# Antibody variants against a Streptomyces DUF4873 protein

A phenylalanine sat at the end of a strand, just before the chain turned through asparagine, glycine and alanine into the next strand. It was the landmark of this site on a DUF4873 domain-containing protein from Streptomyces, against which a series of antibody Fv variants was ranked. Every structure and outcome here was computed, and none was measured.

Target sequence: MTERFTYSGSATIGGVQLPNVRLQENAPDGGLRSWEGSARFSASDTPEGFPGDLEGPQSVLIELPDGRTGQVLVTSIGFNGAHWSVGLLGTGPAPK

Starting antibody: VH: EVTLKESGPALVKPTQTLTLTCTFSGFSLSTTGYLIGWIRQPPGKALEWLANILWDDDKHYNPSLKNRLTISKDTSKNQVVLTMTNMDPVDTATYYCARGDNDNEFVWGQGTMVTVSS VL: DIQMTQSPSSLSASVGDRVTITCLASEDIKKVVAWYQQKPGKAPKLLIYAAKYLQSGVPSRFSGSGSGTDYTLTISSLQPEDFATYYCQQSNSSSYTFGGGTKVEIK

This is the structural model for those sequences.
């Protein structure tokens, strides 16, 4: 039985605590294991220090509340006029 | 490529109801994460926000105009509709629709001029 | 409702000048500020989002800064194509307010 990593909740990404983070490991299909994620939250829930310089070509630390850690690339930060959307791409092992 | 086109009457008489339609190409209202807004600009004056509708049908209105405005969407026609009641000559403006999406793509229509006069 | 006070309402500058436009919000808007450029007869064009991030295709001479209630758009070296009206917009709340605009004219 193969279990895939998933997570939903807050997480600290590059030193900034984001709400409503969702992480998922992609199913293996004969290729490399990968994981990715997103965060999405209303303007009224904008965290202190956000967006800062989070988006960029550098991997940053992701820390889960239970102490698990990993590395992510922040691939996008967008705002549609009401909600922020953050794209995340894992750059190392998933935070298991 | 995403495009937006505003359509509606060029001339409206005082007290009539204005109905404006924003039609989307290259984008479907059945997707999630977007925000559609209506903005107007009287000739030579500043931009004024009117109303927004989100993918989940959440709606926001300019408080000074909320009793006159209704925004809705018709996903089957890929259209967003703005209705403004009790039009007055001061409402003469160019009306724009605009779309924001989760990838920070902001697209505006070219605008439609609405003149309110007898 | 959040009010945006934009200043100056107009300015005259020469090509190559540094231009600074400010917006003062009536309350903390947490850097949820956009800056738009509008040329006559055209729809507005997004320049800056989230106070300081350049929209794709916008020249690097444009920059944004600020925090709390005070926000600034800067054009480091004004070019002929930069004559336009500039607007700030806050979207930190359910009321999406524009500033009054700043018309930039050639001296």
């Amino acid at each position: 039985m193969t279990e895939r990593f998933t997570y939903s909740g807050s997480a600290t990404i590059g030193g900034v605590q984001l709400p409503n983070v969702r992480l998922q490991e992609n199913a293996p299909d004969g290729g490399l294991r990968s994981w990715e994620g997103s965060a999405r939250f209303s303007a009224s829930d904008t965290p202190e220090g956000f967006p800062g310089d989070l988006e960029g070509p550098q991997s940053v630390l992701i820390e889960l509340p239970d102490g698990r850690t990993g590395q992510v690339l922040v691939t996008s930060i967008g705002f549609n006029g009401a909600h922020w959307s953050v794209g995340l791409l894992g750059t190392g092992p998933a935070p298991k | 490529e995403v495009t937006l086109k505003e359509s509606g009457p060029a001339l409206v008489k005082p007290t009539q109801t204005l109905t404006l339609t924003c039609t989307f190409s290259g984008f479907s209202l059945s997707t999630t994460g977007y925000l559609i807004g209506w903005i107007r600009q009287p000739p030579g004056k500043a931009l004024e926000w009117l109303a927004n509708i989100l993918w989940d049908d959440d709606k926001h209105y300019n408080p000074s105009l909320k009793n006159r405005l209704t925004i809705s969407k018709d996903t089957s026609k890929n259209q967003v509709v703005l209705t403004m009641t009790n039009m007055d000559p001061v409402d003469t403006a160019t009306y724009y629709c605009a779309r924001g999406d989760n990838d920070n793509e902001f697209v505006w229509g070219q605008g439609t001029m609405v003149t309110v006069s007898s | 409702d959040i009010q945006m006070t934009q200043s100056p309402s107009s300015l005259s500058a020469s090509v190559g000048d540094r231009v600074t436009i400010t917006c003062l919000a009536s309350e903390d808007i947490k850097k949820v500020v956009a800056w738009y450029q509008q040329k006559p007869g055209k729809a507005p064009k997004l320049l800056i989002y989230a106070a300081k991030y350049l929209q794709s295709g916008v020249p690097s001479r444009f920059s944004g800064s600020g925090s709390g209630t005070d926000y600034t758009l800067t054009i480091s070296s004004l070019q002929p194509e930069d004559f336009a009206t500039y607007y700030c917009q806050q979207s930190n709340s359910s009321s999406y307010t524009f500033g009054g605009g700043t018309k930039v004219e050639i001296k």

H: and L: mark the antibody's heavy and light chains, and unprefixed residues belong to the target. Numbering is sequential along each chain, rather than by an antibody convention.

In the starting model, the heavy chain met the turn at Asn80, Gly81 and Ala82, along with strand residues including Arg40, His83 and Ser85. The light chain covered Phe79, Trp84 and Pro51, and L:Lys52 formed a salt bridge with Asp53. Each round was built on and compared with the best design so far, called the reference.

## Round 1

With H:glycine 33 to lysine and L:tyrosine 96 to arginine, predicted association was disfavored relative to the reference. In CDR-H1, the H:Gly33 backbone had hydrogen-bonded to Asn80, while L:Tyr96 in CDR-L3 had grazed Gly81 and Ala82. The variant could not be placed reliably. Long, positive side chains may have suited the turn poorly, but neither swap could be blamed alone.

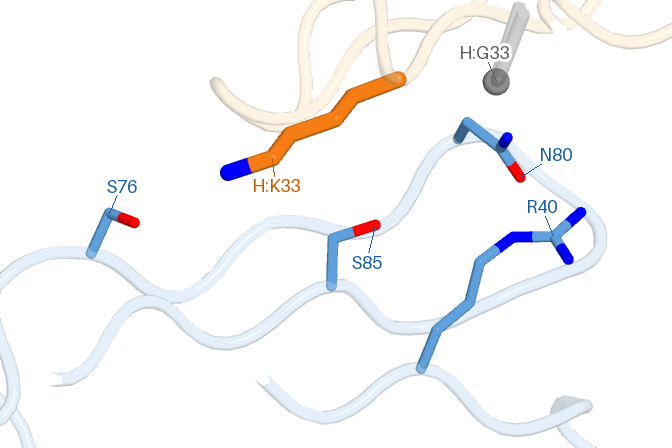
H:glycine 33 to lysine near Arg40, Asn80 and Ser85, with the old residue gray, the new one orange and target residues blue. These views use one predicted model apiece and draw its polar contacts as dashes; the text follows the consensus of the predictions, so the two can differ.

## Round 2

Introducing L:valine 32 to glycine and L:alanine 50 to isoleucine left predicted affinity about unchanged. L:Val32 in CDR-L1 had rested against Phe79, whereas glycine only brushed Ala43. In CDR-L2, isoleucine kept alanine's contact with Trp84 and also reached Ala43 and Phe79. One loop plausibly supplied the nonpolar surface that the other lost. The pair was not kept.

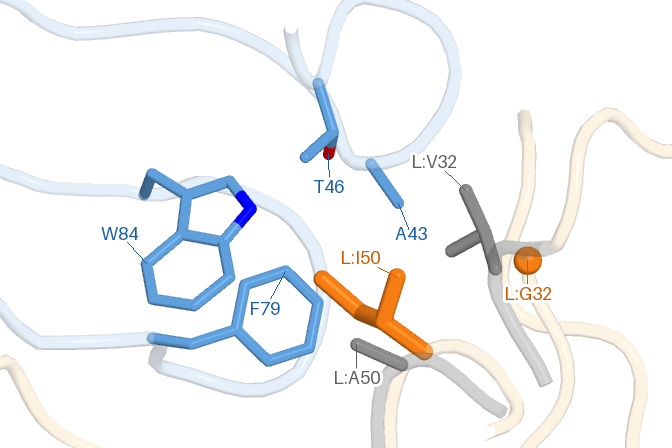
L:valine 32 to glycine and L:alanine 50 to isoleucine near Ala43, Phe79 and Trp84, with the old binder laid onto the new pose.

## Round 3

Computationally, the binder carrying H:leucine 54 to histidine and L:tyrosine 96 to threonine bound less favorably than the reference. H:Leu54 in CDR-H2 had lain against Ala82, which L:Tyr96 also skimmed. No dependable pose emerged. A polar ring and a shorter side chain may together have covered the turn less well.

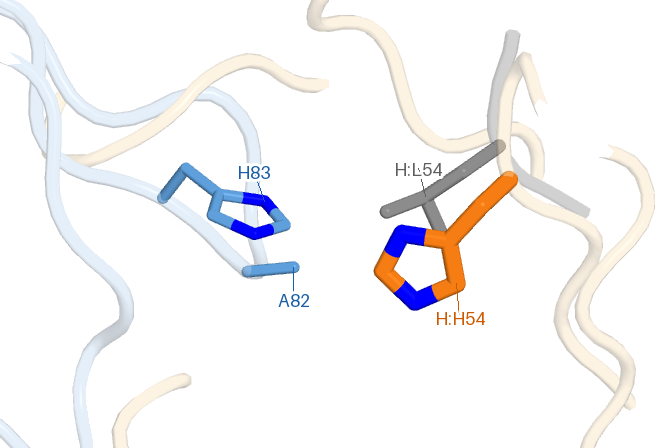
H:leucine 54 to histidine near Ala82 and His83, with the variant laid onto the earlier pose.

## Round 4

According to the model, H:asparagine 102 to aspartate with L:tyrosine 96 to tryptophan likely enhanced binding. In CDR-H3, aspartate preserved asparagine's packing and hydrogen bond with Ser85 and added a salt bridge to Arg40, offering a complementary charge in nearly the same shape. Where tyrosine had hardly reached the turn, tryptophan settled against Gly81 and hydrogen-bonded to its backbone, which a glycine leaves accessible. H:Asn104 also gained a hydrogen bond to the Ile77 backbone. The credit could not be divided, and both swaps entered the reference.

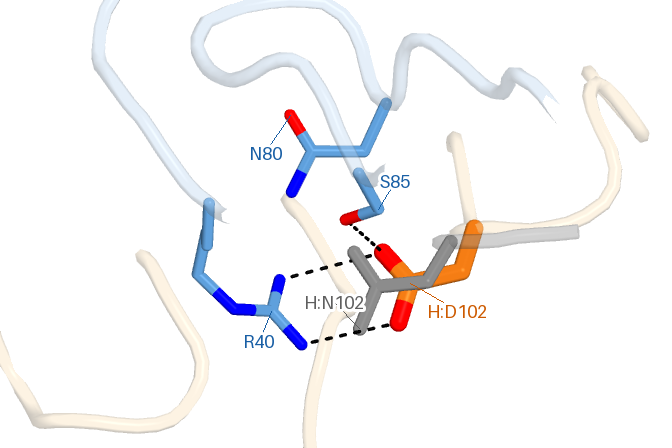
H:asparagine 102 to aspartate near Arg40, Asn80 and Ser85.

## Round 5

With H:aspartate 102 to histidine, predicted association was strongly disfavored. Aspartate had engaged Arg40 and Ser85, and the variant had no trustworthy placement. Losing the negative charge beside an arginine, while adding a bulkier ring, was the likely cost.

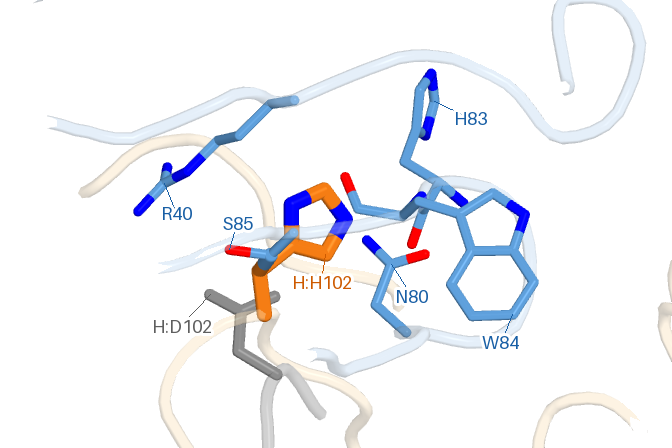
H:aspartate 102 to histidine near Arg40, His83 and Ser85.

## Round 6

Introducing H:leucine 35 to tyrosine and L:tryptophan 96 to asparagine greatly decreased predicted affinity. H:Leu35 in CDR-H1 had covered Asn80, Gly81 and Ala82, while L:Trp96 held Gly81. The new complex was too uncertain to read. Tyrosine may have crowded the turn, asparagine may have fallen short of it, or both.

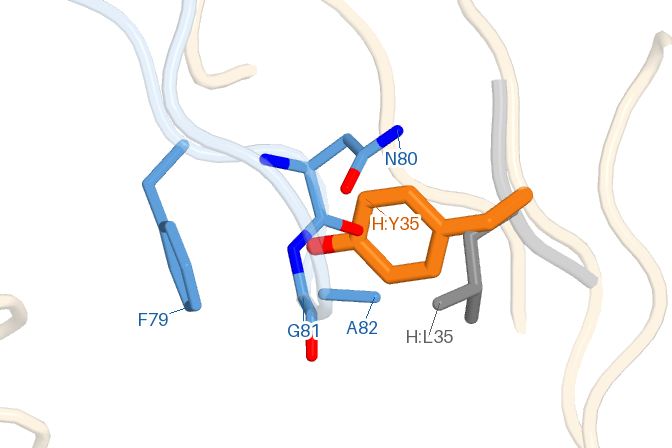
H:leucine 35 to tyrosine near Asn80, Gly81 and Ala82, with the variant laid onto the earlier pose.

## Round 7

Computationally, the binder carrying H:tryptophan 55 to aspartate bound comparably to the reference. This CDR-H2 tryptophan had only grazed Arg40 in the reference, so there may have been little to lose. Aspartate found no steady partner despite the nearby arginine, and the hydrogen bond from H:Gly33 to Asn80 disappeared. Tryptophan stayed.

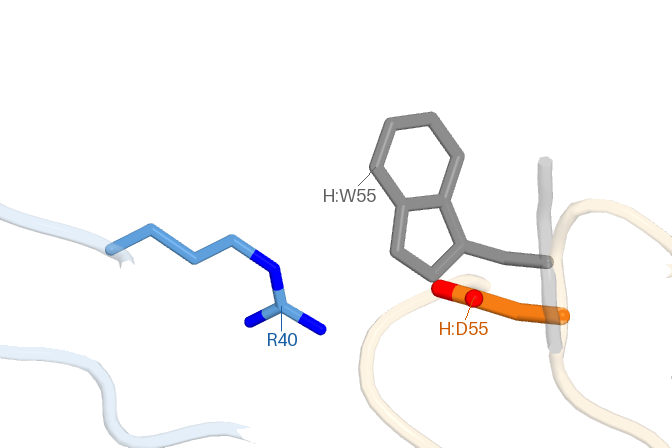
H:tryptophan 55 to aspartate near Arg40.

## Round 8

By the model's account, H:glycine 33 to glutamine likely diminished binding. Glutamine kept the backbone hydrogen bond to Asn80, and it both lay against Arg40 and hydrogen-bonded to it. However, H:Asp102 lost its packing and hydrogen bond with Ser85. A long side chain here seemed to disturb its neighbors, a reading that would also fit the earlier lysine.

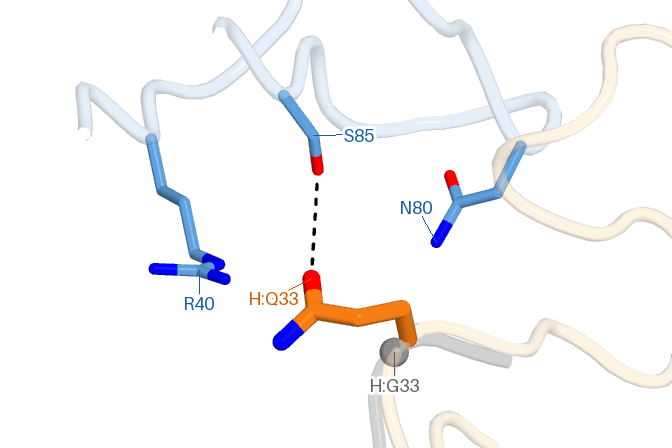
H:glycine 33 to glutamine near Arg40, Asn80 and Ser85.

## Round 9

For the binder carrying H:glycine 100 to valine, modelled association was heavily disfavored. This CDR-H3 glycine had just reached Asn80, and the variant could not be positioned with confidence. The light contact may have concealed a space too tight for a branched side chain.

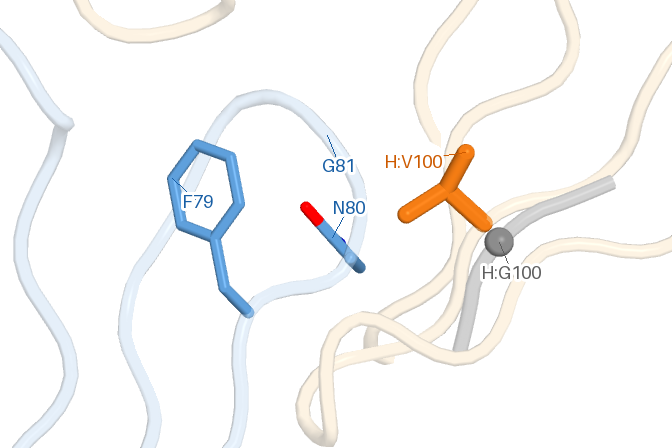
H:glycine 100 to valine near Phe79, Asn80 and Gly81, with the variant laid onto the earlier pose.

## Round 10

Changing H:glycine 100 to asparagine sharply decreased predicted affinity. Again, a glancing contact with Asn80 gave way to an uncertain pose. Since polar and nonpolar replacements fared alike, the position probably needed glycine's small size or its backbone freedom.

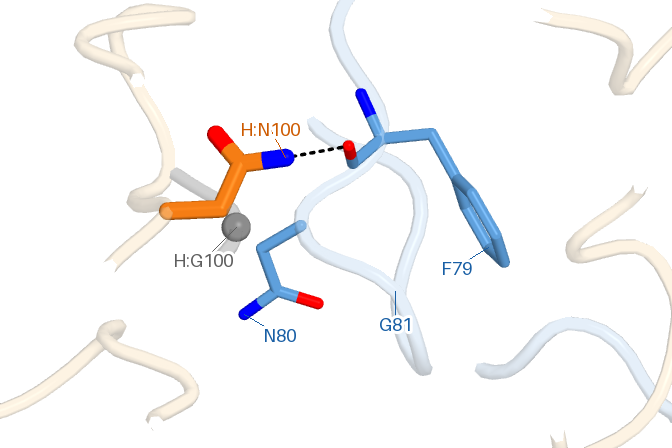
H:glycine 100 to asparagine near Phe79, Asn80 and Gly81.

## Round 11

In the calculation, the binder carrying H:leucine 54 to tyrosine bound far less favorably than the reference. Leucine had fitted against Ala82 and His83, and no reliable arrangement replaced that fit. Together with the earlier histidine pair, this suggested that a rigid ring suited the spot poorly.

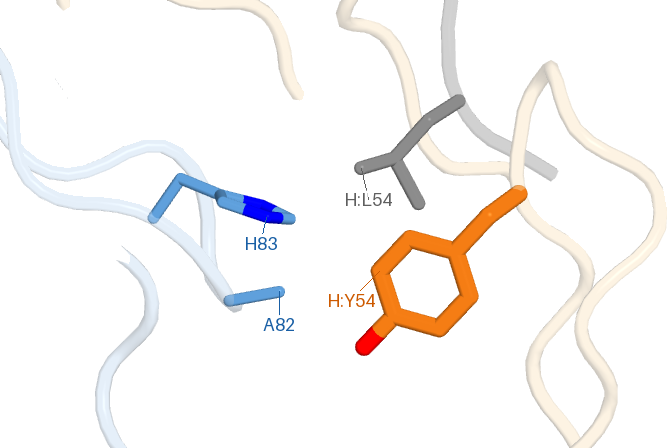
H:leucine 54 to tyrosine near Ala82 and His83.

## Round 12

The model indicated that L:serine 93 to threonine likely diminished binding. Neither residue made steady contact with the target from this CDR-L3 position, so the contacts did not explain the loss. Serine stayed.

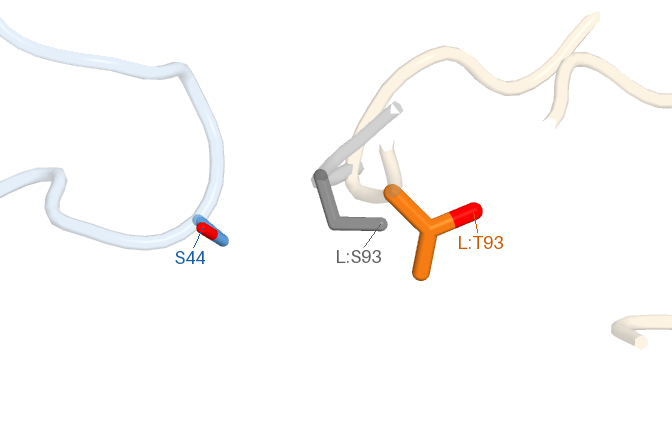
L:serine 93 to threonine near Ser44.

## Round 13

With L:valine 32 to phenylalanine, predicted association was strongly disfavored. Valine had nestled against Ala43 and Phe79, whereas the variant's pose was unresolved. Glycine had been tolerated here alongside L:Ile50, so excess bulk seemed the likeliest problem.

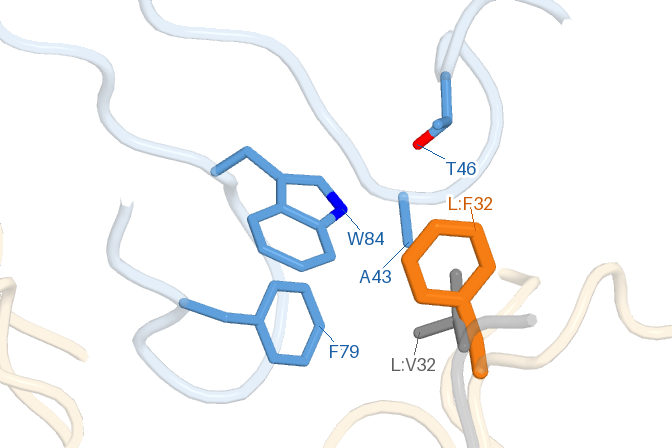
L:valine 32 to phenylalanine near Ala43, Phe79 and Trp84.

## Round 14

Introducing H:tyrosine 34 to valine greatly increased predicted affinity, and the swap joined the reference. Tyrosine had only brushed Asn80, valine made no steady target contact, and H:Asp102 lost its hydrogen bond to Ser85. The contacts therefore did not account for the gain. Perhaps the smaller residue let CDR-H1 present the flanking H:Gly33 and H:Leu35 better.

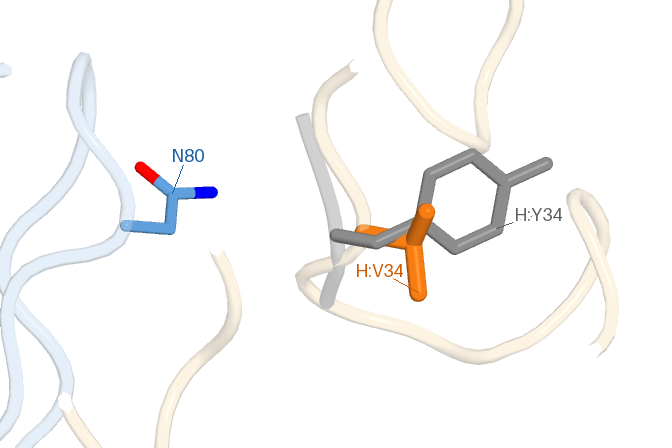
H:tyrosine 34 to valine near Asn80.

## Round 15

Computationally, the binder carrying H:aspartate 101 to threonine and L:serine 91 to threonine bound on par with the reference. In CDR-H3, threonine skimmed Phe79 and Asn80 as aspartate had, and in CDR-L3 it leaned on Phe79 as serine had. The unchanged contacts matched the outcome, and neither swap was kept.

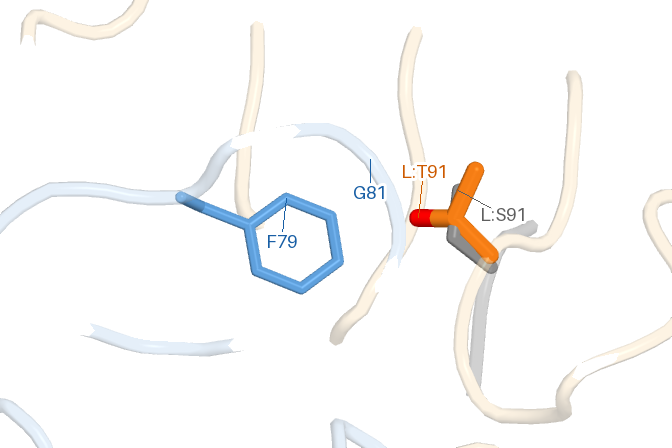
L:serine 91 to threonine near Phe79 and Gly81.

## Round 16

According to the model, L:asparagine 92 to valine likely enhanced binding, and it was carried forward. Both residues made the same backbone-to-backbone hydrogen bond with Ser44, so no new contact explained the gain. Valine's branching restricts backbone motion and may have steadied CDR-L3 in a suitable shape.

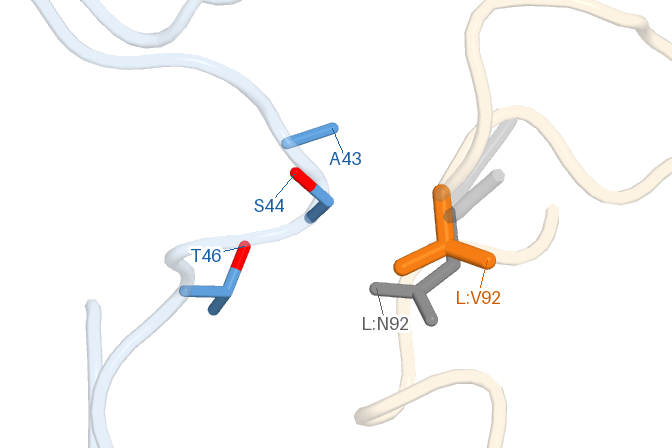
L:asparagine 92 to valine near Ala43, Ser44 and Thr46.

## Round 17

With L:tyrosine 53 to histidine, predicted association was on par with the reference. The CDR-L2 tyrosine had lain against Pro51 and hydrogen-bonded to the Gly52 backbone, while the shorter histidine scarcely reached either. Those contacts apparently contributed little. Tyrosine was retained.

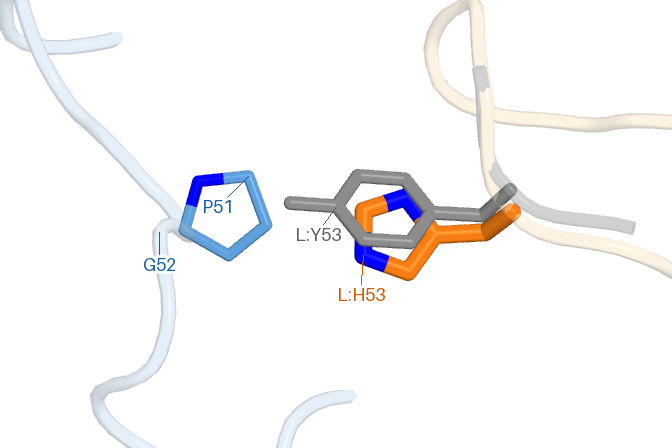
L:tyrosine 53 to histidine near Pro51 and Gly52.

## The resulting design

The best design was the one from round 16, predicted to bind far better than the start. It carried H:tyrosine 34 to valine, H:asparagine 102 to aspartate, L:asparagine 92 to valine and L:tyrosine 96 to tryptophan, and its interface was modelled with confidence.

Final antibody: VH: EVTLKESGPALVKPTQTLTLTCTFSGFSLSTTGVLIGWIRQPPGKALEWLANILWDDDKHYNPSLKNRLTISKDTSKNQVVLTMTNMDPVDTATYYCARGDDDNEFVWGQGTMVTVSS VL: DIQMTQSPSSLSASVGDRVTITCLASEDIKKVVAWYQQKPGKAPKLLIYAAKYLQSGVPSRFSGSGSGTDYTLTISSLQPEDFATYYCQQSVSSSWTFGGGTKVEIK

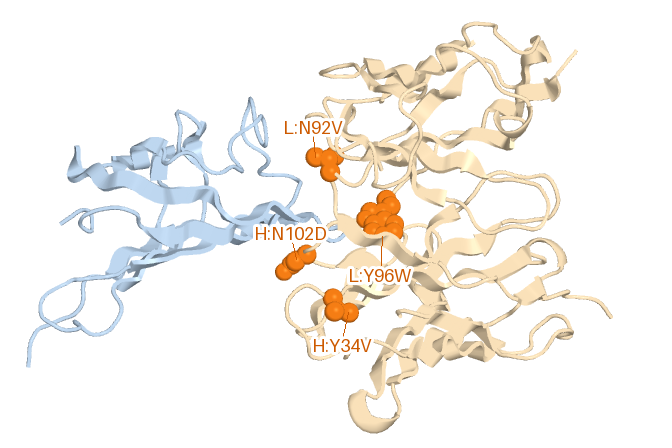
The whole final complex, with the target pale blue, the binder pale orange and side chains that differ from the start as orange spheres.

## What the predictions favored

The predictions favored a close fit around the target's turn. H:Gly33 offered its backbone to Asn80, the aliphatic H:Leu35 covered the turn, and L:Trp96 supplied a broad ring and a hydrogen bond at Gly81. On the strands, H:Asp102 set a compact negative charge against Arg40, and the polar H:Asn104 bonded to the backbone of Ile77 and Phe79.

The target's aromatic rings were met by modest side chains, with L:Val32 and L:Ser91 on Phe79 and L:Ala50 on Trp84. H:Val34 and L:Val92 were preferred without adding contacts, which hinted that loop shape mattered too. H:Trp55 and L:Tyr53 each tolerated the replacement tried.

The predictions argued against replacing H:Gly100, putting a long side chain in place of H:Gly33, or exchanging L:Ser93 for threonine. They also strongly disfavored aromatic rings in place of H:Leu54, H:Asp102 or L:Val32, where the target appeared to leave little spare room.